Mutations in a minibinder against a DUF6894 domain-containing protein

The target was a DUF6894 domain-containing protein from Alphaproteobacteria.

Target sequence: MPNYYLVFSDIHEAAPSDPIEFADLHHAYLAVCASIPGIAQELLIERKDPLAASCVIADDKGRNLMTVPFTDVLSPSEWRPTKARRRPHGWPRSARSRDDLALASFRRMFGPVDAGCVLMTPEMHIVEMNRFGARHSHVDPEAIRGRSIYGIFADLHGAPKANFTKFMSLAQAGAASQITDLPYLVLDAEGQTTNGWWNARTWPIFDDDENLLGFVEWAEPFTAPTRGGRTKVTVAQKSV

Starting binder sequence: SKLTEEELEEILEQLKKMLEAMEKNDDEEAEKLLEELLEDPEKIKAMLRSLKDDPEQMTKLIRRMFKIFANQ

Structure prediction before any mutation:
């Protein structure tokens, strides 16, 4: 079984765990989620904000495989009843000019597209979603900035969640990847939510030094499956 | 979203020229052609629909956008 390293961020400081064996990344994710309520309670005792915390799952080469924000598990209403919404944690702070560049490029290229498009950090935090995506996901684009992509799909469970997690893990590793016939909620012709399917792709964004800055997801909803309803996750053959 | 077939063909020809300029590392020509495509939302949609199933070209396009804005 492969070894994984967990790095819990309580906003400012983190140290990697000892190596932990899991069957795969999905099992590592589930174990992290199970640990979060206990860690969140400890953070509250220390007067820290558990809604701002996350866990990075890394491989034995130190590569960041997944970032699990505590908001994947914690309900904001239960852990911080409303006074004001938290500002989203987005792009890394040390690259502000790169943040502006990536955001401007995304808005220019993907803003007008009639598919759901999302710009994400390597930690899978939403930088921005285009108008089509926000409408078809029933989200307030201001409220989702900085949140984990996993946190806005609360109805994703079981095998669909495992397949979506695998799809995102490939993107986080810098691959252009795709997922076909992911079952999830869609809008019908009357604007009501119903069961449907999504086909999605990711494309990585690299800086001049080949560091992964993030990725773009392009997602299209369907009321009927396009490939027989069996979800498939692949690496695109002509990716960088 | 209501492009005639002739209009779509013109957009795809513009895209082809832009991609050829990228292959030749002609940054000024690639930037000029891309800016022309980016001025019209219908051209943007057509370009991206043509490229969405070609991850190599889409990734190159995204990286070129970074370069264009970096040179502003």
């Amino acid at each position: 079984m492969p070894n994984y390293y967990l790095v819990f961020s309580d906003i400012h400081e983190a140290a990697p765990s000892d190596p932990i064996e899991f069957a795969d990344l999905h099992h590592a994710y589930l174990a992290v989620c199970a640990s979060i309520p206990g860690i969140a309670q400890e953070l509250l005792i220390e007067r820290k904000d558990p809604l701002a915390a996350s866990c990075v799952i890394a491989d034995d080469k130190g590569r960041n495989l997944m970032t699990v924000p505590f908001t994947d598990v914690l309900s904001p209403s239960e852990w911080r009843p409303t006074k004001a919404r938290r500002r989203p944690h987005g792009w890394p702070r040390s690259a502000r000019s790169r943040d502006d560049l990536a955001l401007a490029s995304f808005r220019r290229m993907f803003g007008p597209v009639d598919a759901g498009c999302v710009l994400m950090t390597p930690e899978m935090h939403i930088v921005e979603m285009n108008r089509f995506g926000a409408r078809h996901s029933h989200v307030d684009p201001e409220a989702i900035r900085g949140r984990s992509i996993y946190g806005i799909f609360a109805d994703l469970h079981g095998a669909p969640k495992a397949n979506f997690t695998k799809f995102m893990s490939l993107a986080q590793a810098g691959a252009a990847s795709q997922i076909t016939d992911l079952p999830y909620l869609v809008l019908d012709a009357e604007g009501q939510t119903t069961n449907g399917w999504w086909n999605a792709r990711t494309w990585p964004i690299f800086d001049d030094d080949e560091n992964l800055l993030g990725f773009v997801e392009w997602a299209e909803p369907f009321t009927a499956p396009t490939r027989g309803g069996r979800t498939k996750v692949t690496v695109a053959q002509k990716s960088v | 979203s209501k492009l005639t077939e002739e209009e779509l063909e013109e957009i795809l020809e513009q895209l082809k020229k832009m991609l050829e300029a990228m292959e030749k590392n002609d940054d000024e020509e690639a930037e000029k052609l891309l800016e022309e495509l980016l001025e019209d939302p219908e051209k943007i949609k057509a370009m991206l629909r043509s490229l969405k199933d070609d991850p190599e070209q889409m990734t190159k396009l995204i990286r070129r956008m970074f370069k264009i804005f970096a040179n502003q």

All structures and effects on binding were computed predictions, not measurements.

Round 1. Binder mutation E39T replaced a helix 2 glutamate that only grazed target R108. Predicted affinity was essentially unchanged, and the starting design remained the baseline. T39 made no lasting target contact, suggesting that the glutamate had contributed little.

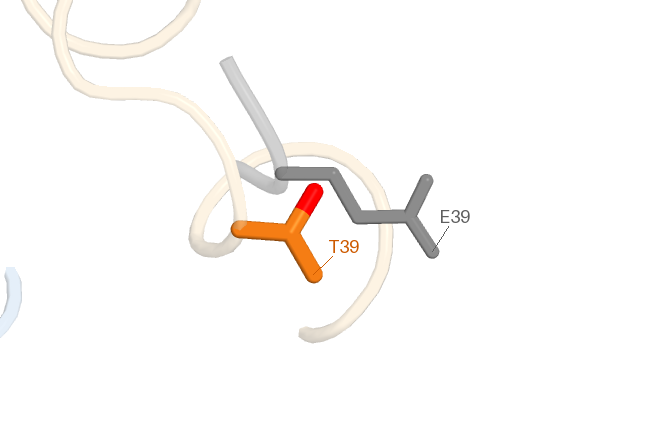
Binder mutation E39T, with the old side chain gray and the new one orange; target residues, blue in close-ups, are too distant to appear here. Only one of the repeated predictions is pictured each time, with dashes for its possible hydrogen bonds; only those that persist from model to model count as bonds in the text.

Round 2. I62V shortened a helix 4 isoleucine that rested against target F110, W203 and I205. The modelled interface deteriorated, and the mutation was dropped. V62 reached only I205, so the missing carbon had probably helped span this hydrophobic patch.

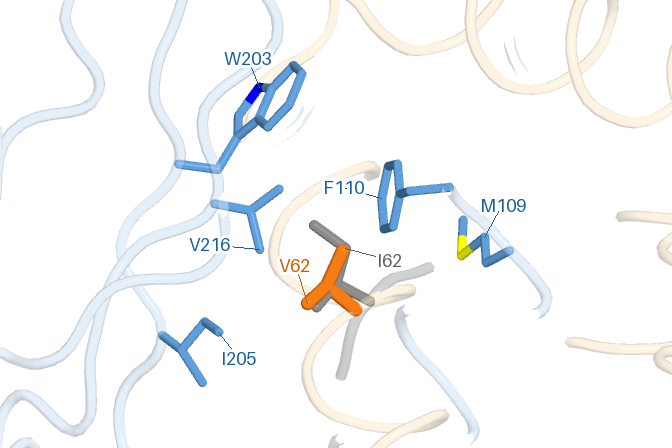
I62V beside target M109, F110, W203, I205 and V216.

Round 3. P55R exchanged a proline early in helix 4, which touched target A236, for arginine. Predicted affinity decreased, and proline was retained. R55 hydrogen-bonded to the backbone of target S77 and contacted E78 and A176, while binder F66 lost target L213. The new contacts may not have compensated for losing a compact, rigid residue well suited to starting a helix.

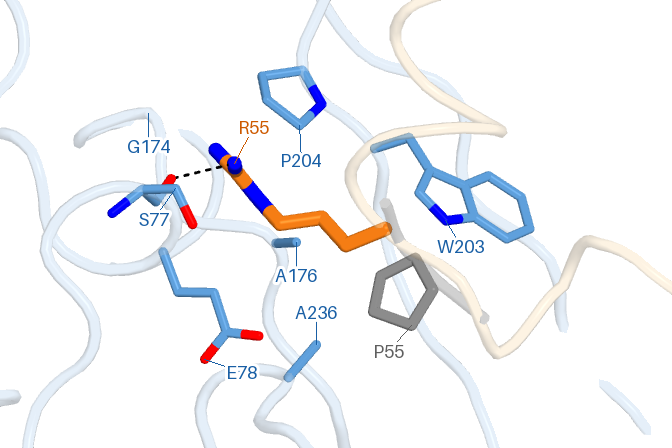
P55R with nearby target residues, including S77, E78, A176 and A236.

Round 4. I44V and L48Q were made together in helix 3, where I44 had touched target M109 and P112, and L48 had touched target M109, F110 and W218. The pair was predicted to be severely damaging and was discarded. The binder could no longer be placed reliably on the target. A polar amide facing hydrophobic side chains was a plausible cause, but neither mutation was tested alone.

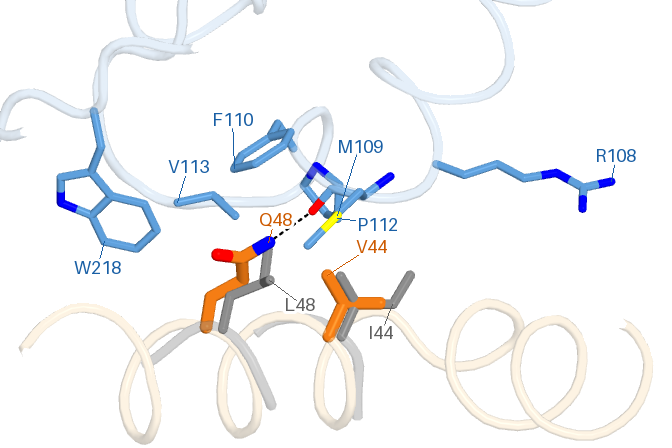
I44V and L48Q near target M109, F110, P112 and W218.

Round 5. M65L and F66I altered adjacent positions in helix 4. M65 had contacted target S105 and M109, and F66 had lain against target L101, A102, S105, I205 and L213. The combination was expected to hurt binding and was not kept. L65 preserved both partners, whereas I66 exchanged all of its own for target W91. This pointed toward position 66, although the two effects were not separated.

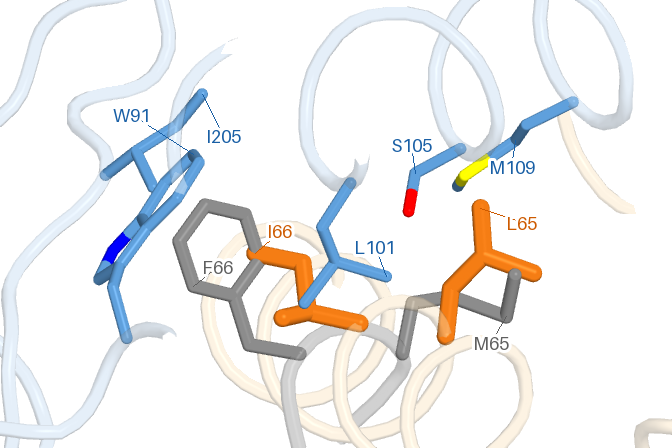
M65L and F66I with target W91, L101, S105, M109 and I205, the old binder overlaid on the new pose.

Round 6. L38Q put an amide in place of a helix 2 leucine that leaned on target R108. Predicted affinity fell, leaving the baseline unchanged. Q38 still touched R108, so the contacts did not explain the loss. Leucine may better suit the hydrocarbon stem of that arginine.

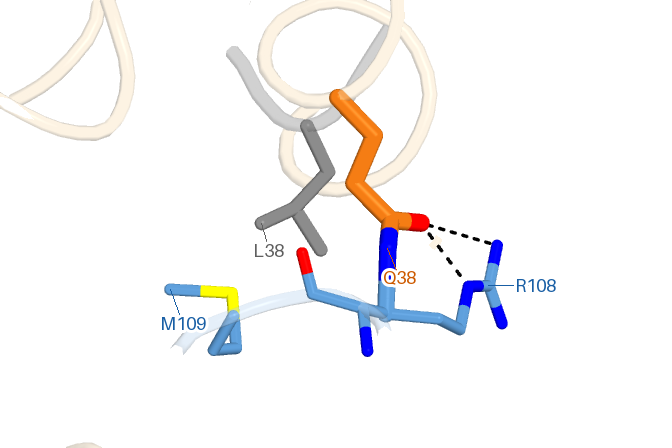
L38Q beside target R108 and M109.

Round 7. L38D and P55A changed the binder residues that contacted target R108 and A236, respectively. The modelled interface worsened, and neither was adopted. The binder shifted, and D38 formed a salt bridge with target R108 while binder E35 lost its own. A55 only brushed target A176, W203 and A236. Exchanging one salt bridge for another probably gained little, but the loss could not be assigned to either mutation.

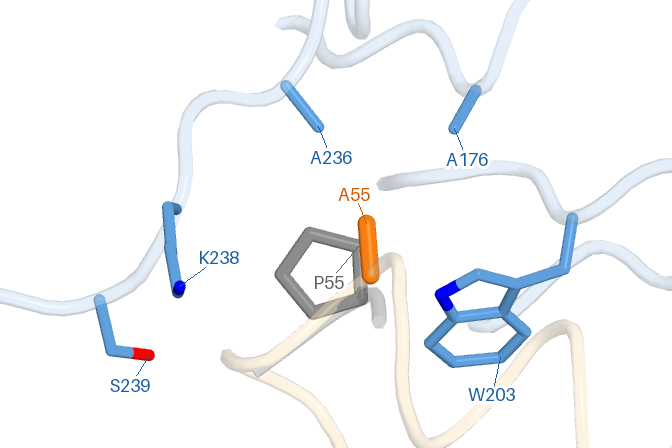
P55A among target A176, W203, A236, K238 and S239.

Round 8. D53W replaced an aspartate in the loop between helices 3 and 4 that formed a salt bridge with target R201. The mutation was predicted to be damaging and was set aside. W53 lay against R201 and made a backbone-to-backbone hydrogen bond with target S239, and binder D54 gained a salt bridge with target K238. These gains apparently did not offset the lost charge pairs, both at position 53 and between binder E35 and target R108.

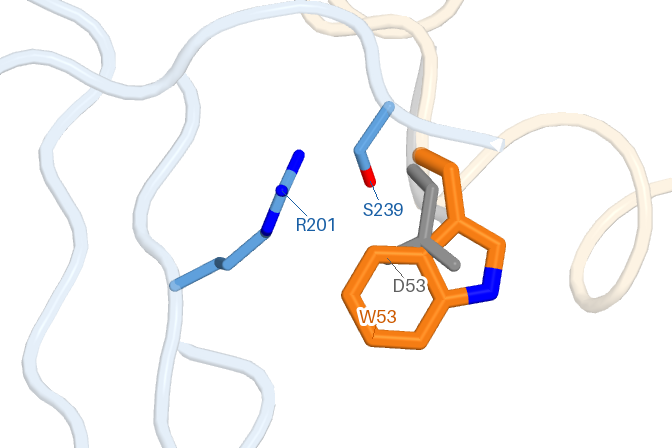
D53W with target R201 and S239.

Round 9. L38D, made alone, replaced the leucine beside target R108 with aspartate. Predicted affinity decreased sharply, and leucine stayed. No dependable binding arrangement emerged. Together with round 6, this suggested that the position favored a nonpolar side chain despite the nearby positive charge. Why the loss had been milder alongside P55A was unclear.

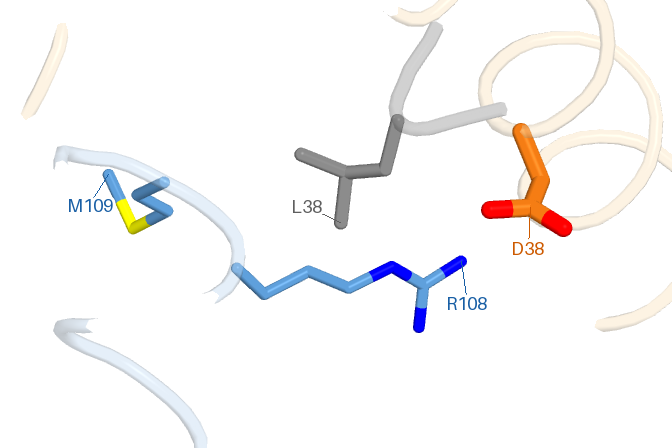
L38D overlaid on the earlier design's pose, near target R108 and M109.

Round 10. E35Q neutralized the helix 2 glutamate that paired with target R108. It was predicted to be tolerated, with no clear gain, so the baseline stood. Q35 held no persistent target contact, implying that the salt bridge was dispensable, as charge pairs exposed to water often are.

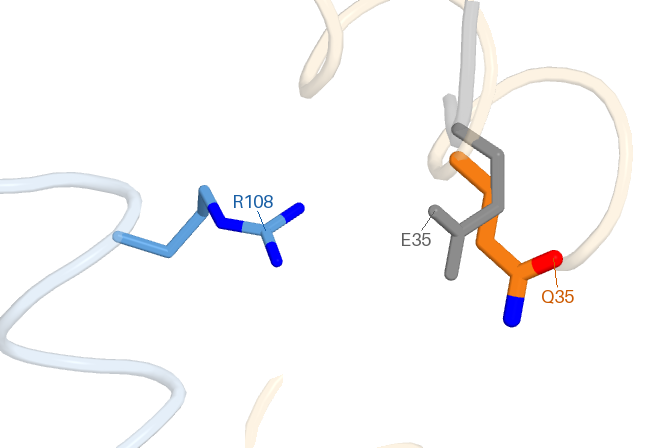
E35Q beside target R108.

Round 11. A46V and T59M were introduced together. A46, in helix 3, had no regular contact with the target, and T59, in helix 4, only skimmed target W203 and P204. The modelled interface improved, and the double mutant became the baseline. M59 settled against both target residues, while V46 remained out of contact. Binder R49 also gained a hydrogen bond to the backbone of target D114. Methionine's longer nonpolar reach offered a plausible explanation, although a contribution from V46 could not be excluded.

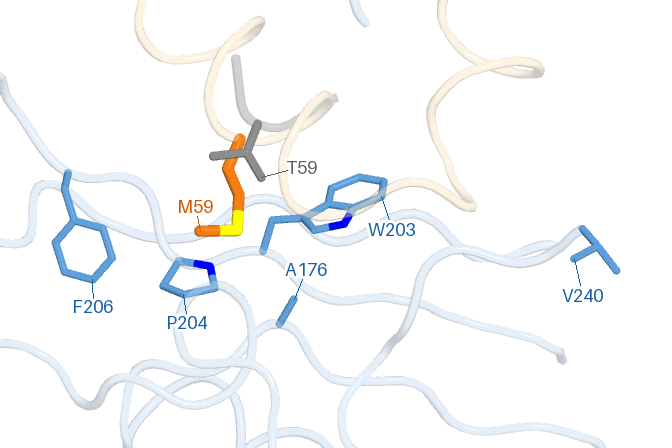
T59M among target A176, W203, P204, F206 and V240.

Round 12. L48A trimmed the helix 3 leucine that, in the new baseline, touched target M109, F110, V113 and W218. Predicted affinity increased, and the mutation was carried forward. A48 retained only W218, but binder M58 gained contact with target F110, as did binder F66 with target L101. A small nonpolar residue may have let the helices seat better, without the polar group that glutamine had introduced in round 4.

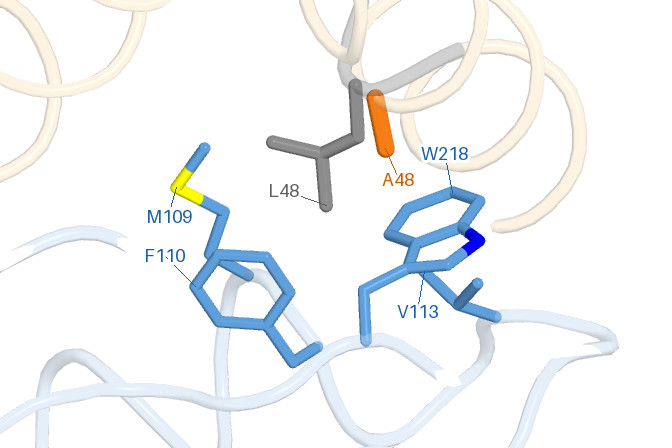
L48A facing target M109, F110, V113 and W218.

Round 13. L38D was combined with I62M, replacing the leucine next to target R108 and the isoleucine next to target F110 and I205. The pair was expected to hurt binding greatly and was rejected. M62 additionally reached target M109 and V216, but D38 hardly met R108. The binder moved, bringing helix 1 into contact and breaking the salt bridges from its D53 and D54 to target R201 and K238. L38D had been severely damaging alone and might have accounted for the result, leaving the effect of I62M unknown.

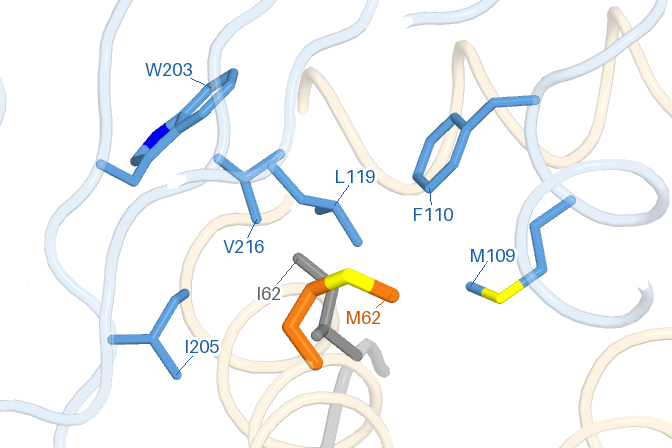
I62M with surrounding target residues, including M109, F110, I205 and V216.

Round 14. F66R replaced the helix 4 phenylalanine then surrounded by target W91, L101, A102, S105, I205 and L213. It was predicted to be advantageous and joined the baseline. R66 kept contact with L101, its backbone hydrogen-bonded to S105, and its side chain hydrogen-bonded to the backbone of target F206. Arginine's long stem probably preserved some nonpolar contact while its tip reached a polar partner, a bond that neither phenylalanine nor isoleucine could offer.

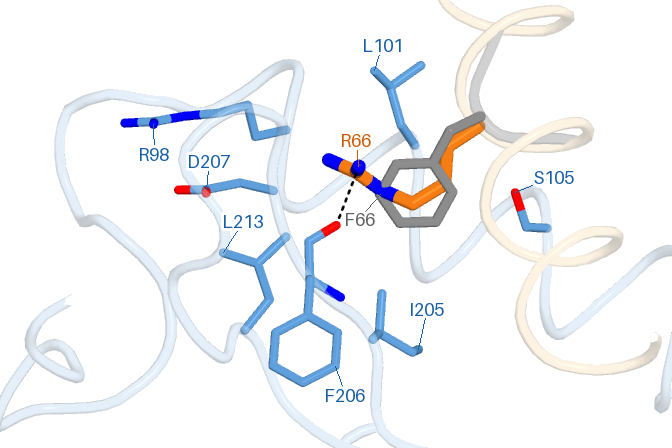
F66R with nearby target residues, including L101, S105, I205 and F206.

Round 15. I44T and M65N placed polar residues in helices 3 and 4. I44 had contacted target M109 and P112, and M65 had contacted target S105, R108 and M109. The modelled interface deteriorated drastically, and both mutations were dropped. The binder's position was too uncertain for contacts to be assigned. Loss of nonpolar cover around target M109 was a possible cause, though this round could not separate the mutations.

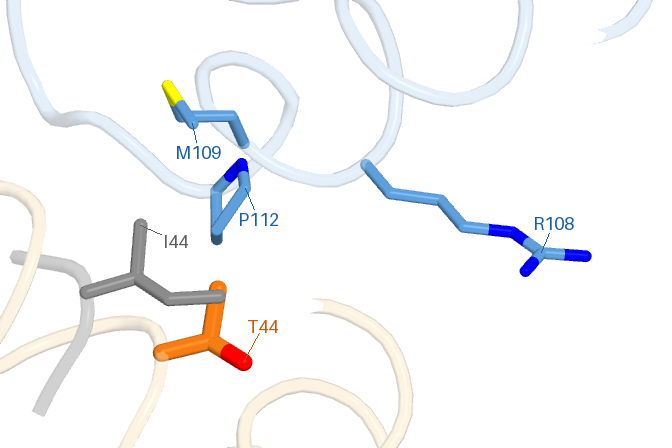
I44T near target R108, M109 and P112.

Round 16. M65Y substituted an aromatic ring for the methionine lying along target S105, R108 and M109. Predicted affinity declined, so methionine was retained. Y65 touched S105 and M109 and hydrogen-bonded to R108, but neighboring binder R66 lost its contact with target L101 and its bond to S105. The bulkier, stiffer side chain may have disturbed the fit of helix 4.

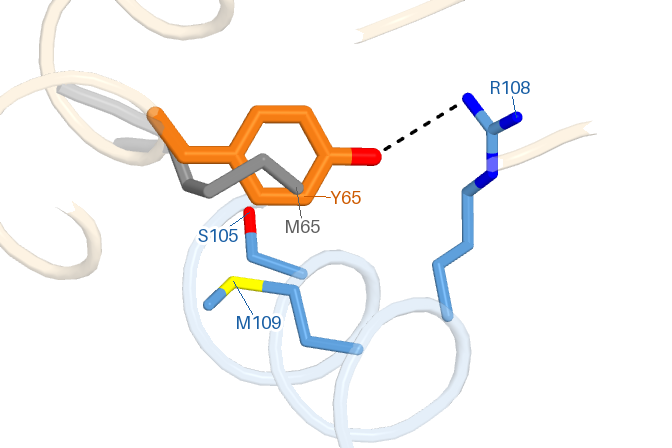
M65Y beside target S105, R108 and M109.

Round 17. M65N, on its own, replaced the same methionine facing target S105, R108 and M109. It was predicted to be highly damaging, and the baseline was kept. No trustworthy placement of the binder was obtained, possibly because asparagine was too short and polar for this surface. M65N was therefore sufficient for a loss like that in round 15, and the effect of I44T remained unresolved.

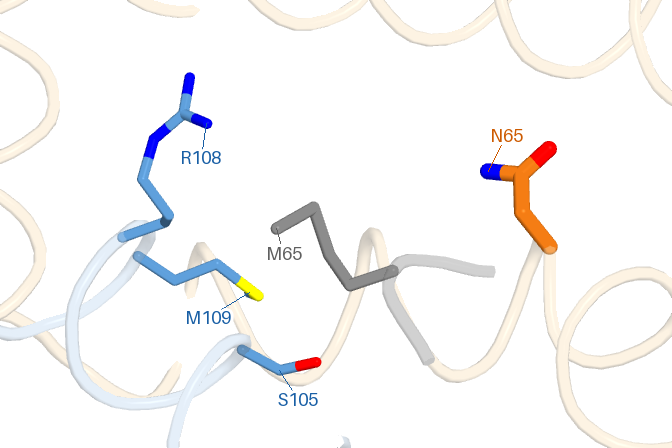
M65N overlaid on the earlier design's pose, with target S105, R108 and M109.

Round 18. K17E reversed the charge of a helix 1 residue with no sustained target contact. Predicted affinity stayed about the same, and the mutation was not adopted. E17 also stayed clear of the target, which probably explained the lack of effect.

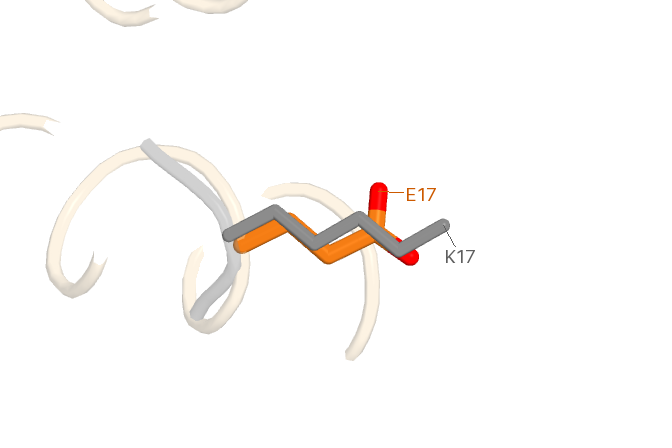
K17E, with no target residue near enough to be drawn.

The best design was the baseline established in round 14, carrying A46V, L48A, T59M and F66R. Its interface was modelled with confidence, and its predicted binding was far better than that of the starting design.

Final binder sequence: SKLTEEELEEILEQLKKMLEAMEKNDDEEAEKLLEELLEDPEKIKVMARSLKDDPEQMMKLIRRMRKIFANQ

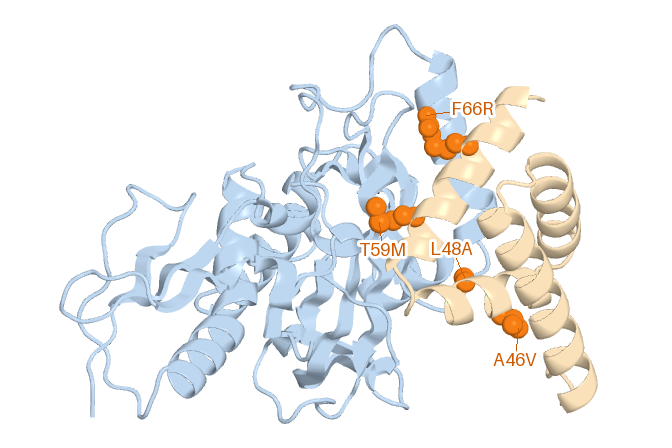
The whole final complex, with the target pale blue, the binder pale orange and side chains that differ from the start as orange spheres.

Overall, the predictions favored a binder whose helices 3 and 4 covered the hydrophobic surface around target M109, F110, W203, I205 and W218 with well-sized side chains. Binder position 62 did better with isoleucine than valine, position 65 with flexible methionine than tyrosine or asparagine, and position 48 with alanine than leucine. Methionine at 59, reaching target W203 and P204, was favored in combination with V46. Position 66 benefited from an arginine able to bond to the target backbone. Nonpolar leucine was preferred at 38, against target R108, and proline at 55. Aspartate at 53, paired with target R201, was preferred to tryptophan, whereas binder charges at 17, 35 and 39 mattered little. Binder I44 covered target M109 and P112 but was never varied alone.

The predictions argued against glutamine or aspartate at binder position 38, a short polar or bulky aromatic residue at 65, a shorter side chain at 62, and the large replacements tried at 53 and 55. They appeared to favor overall fit above added contacts, since several variants gained a hydrogen bond or salt bridge and still lost predicted affinity.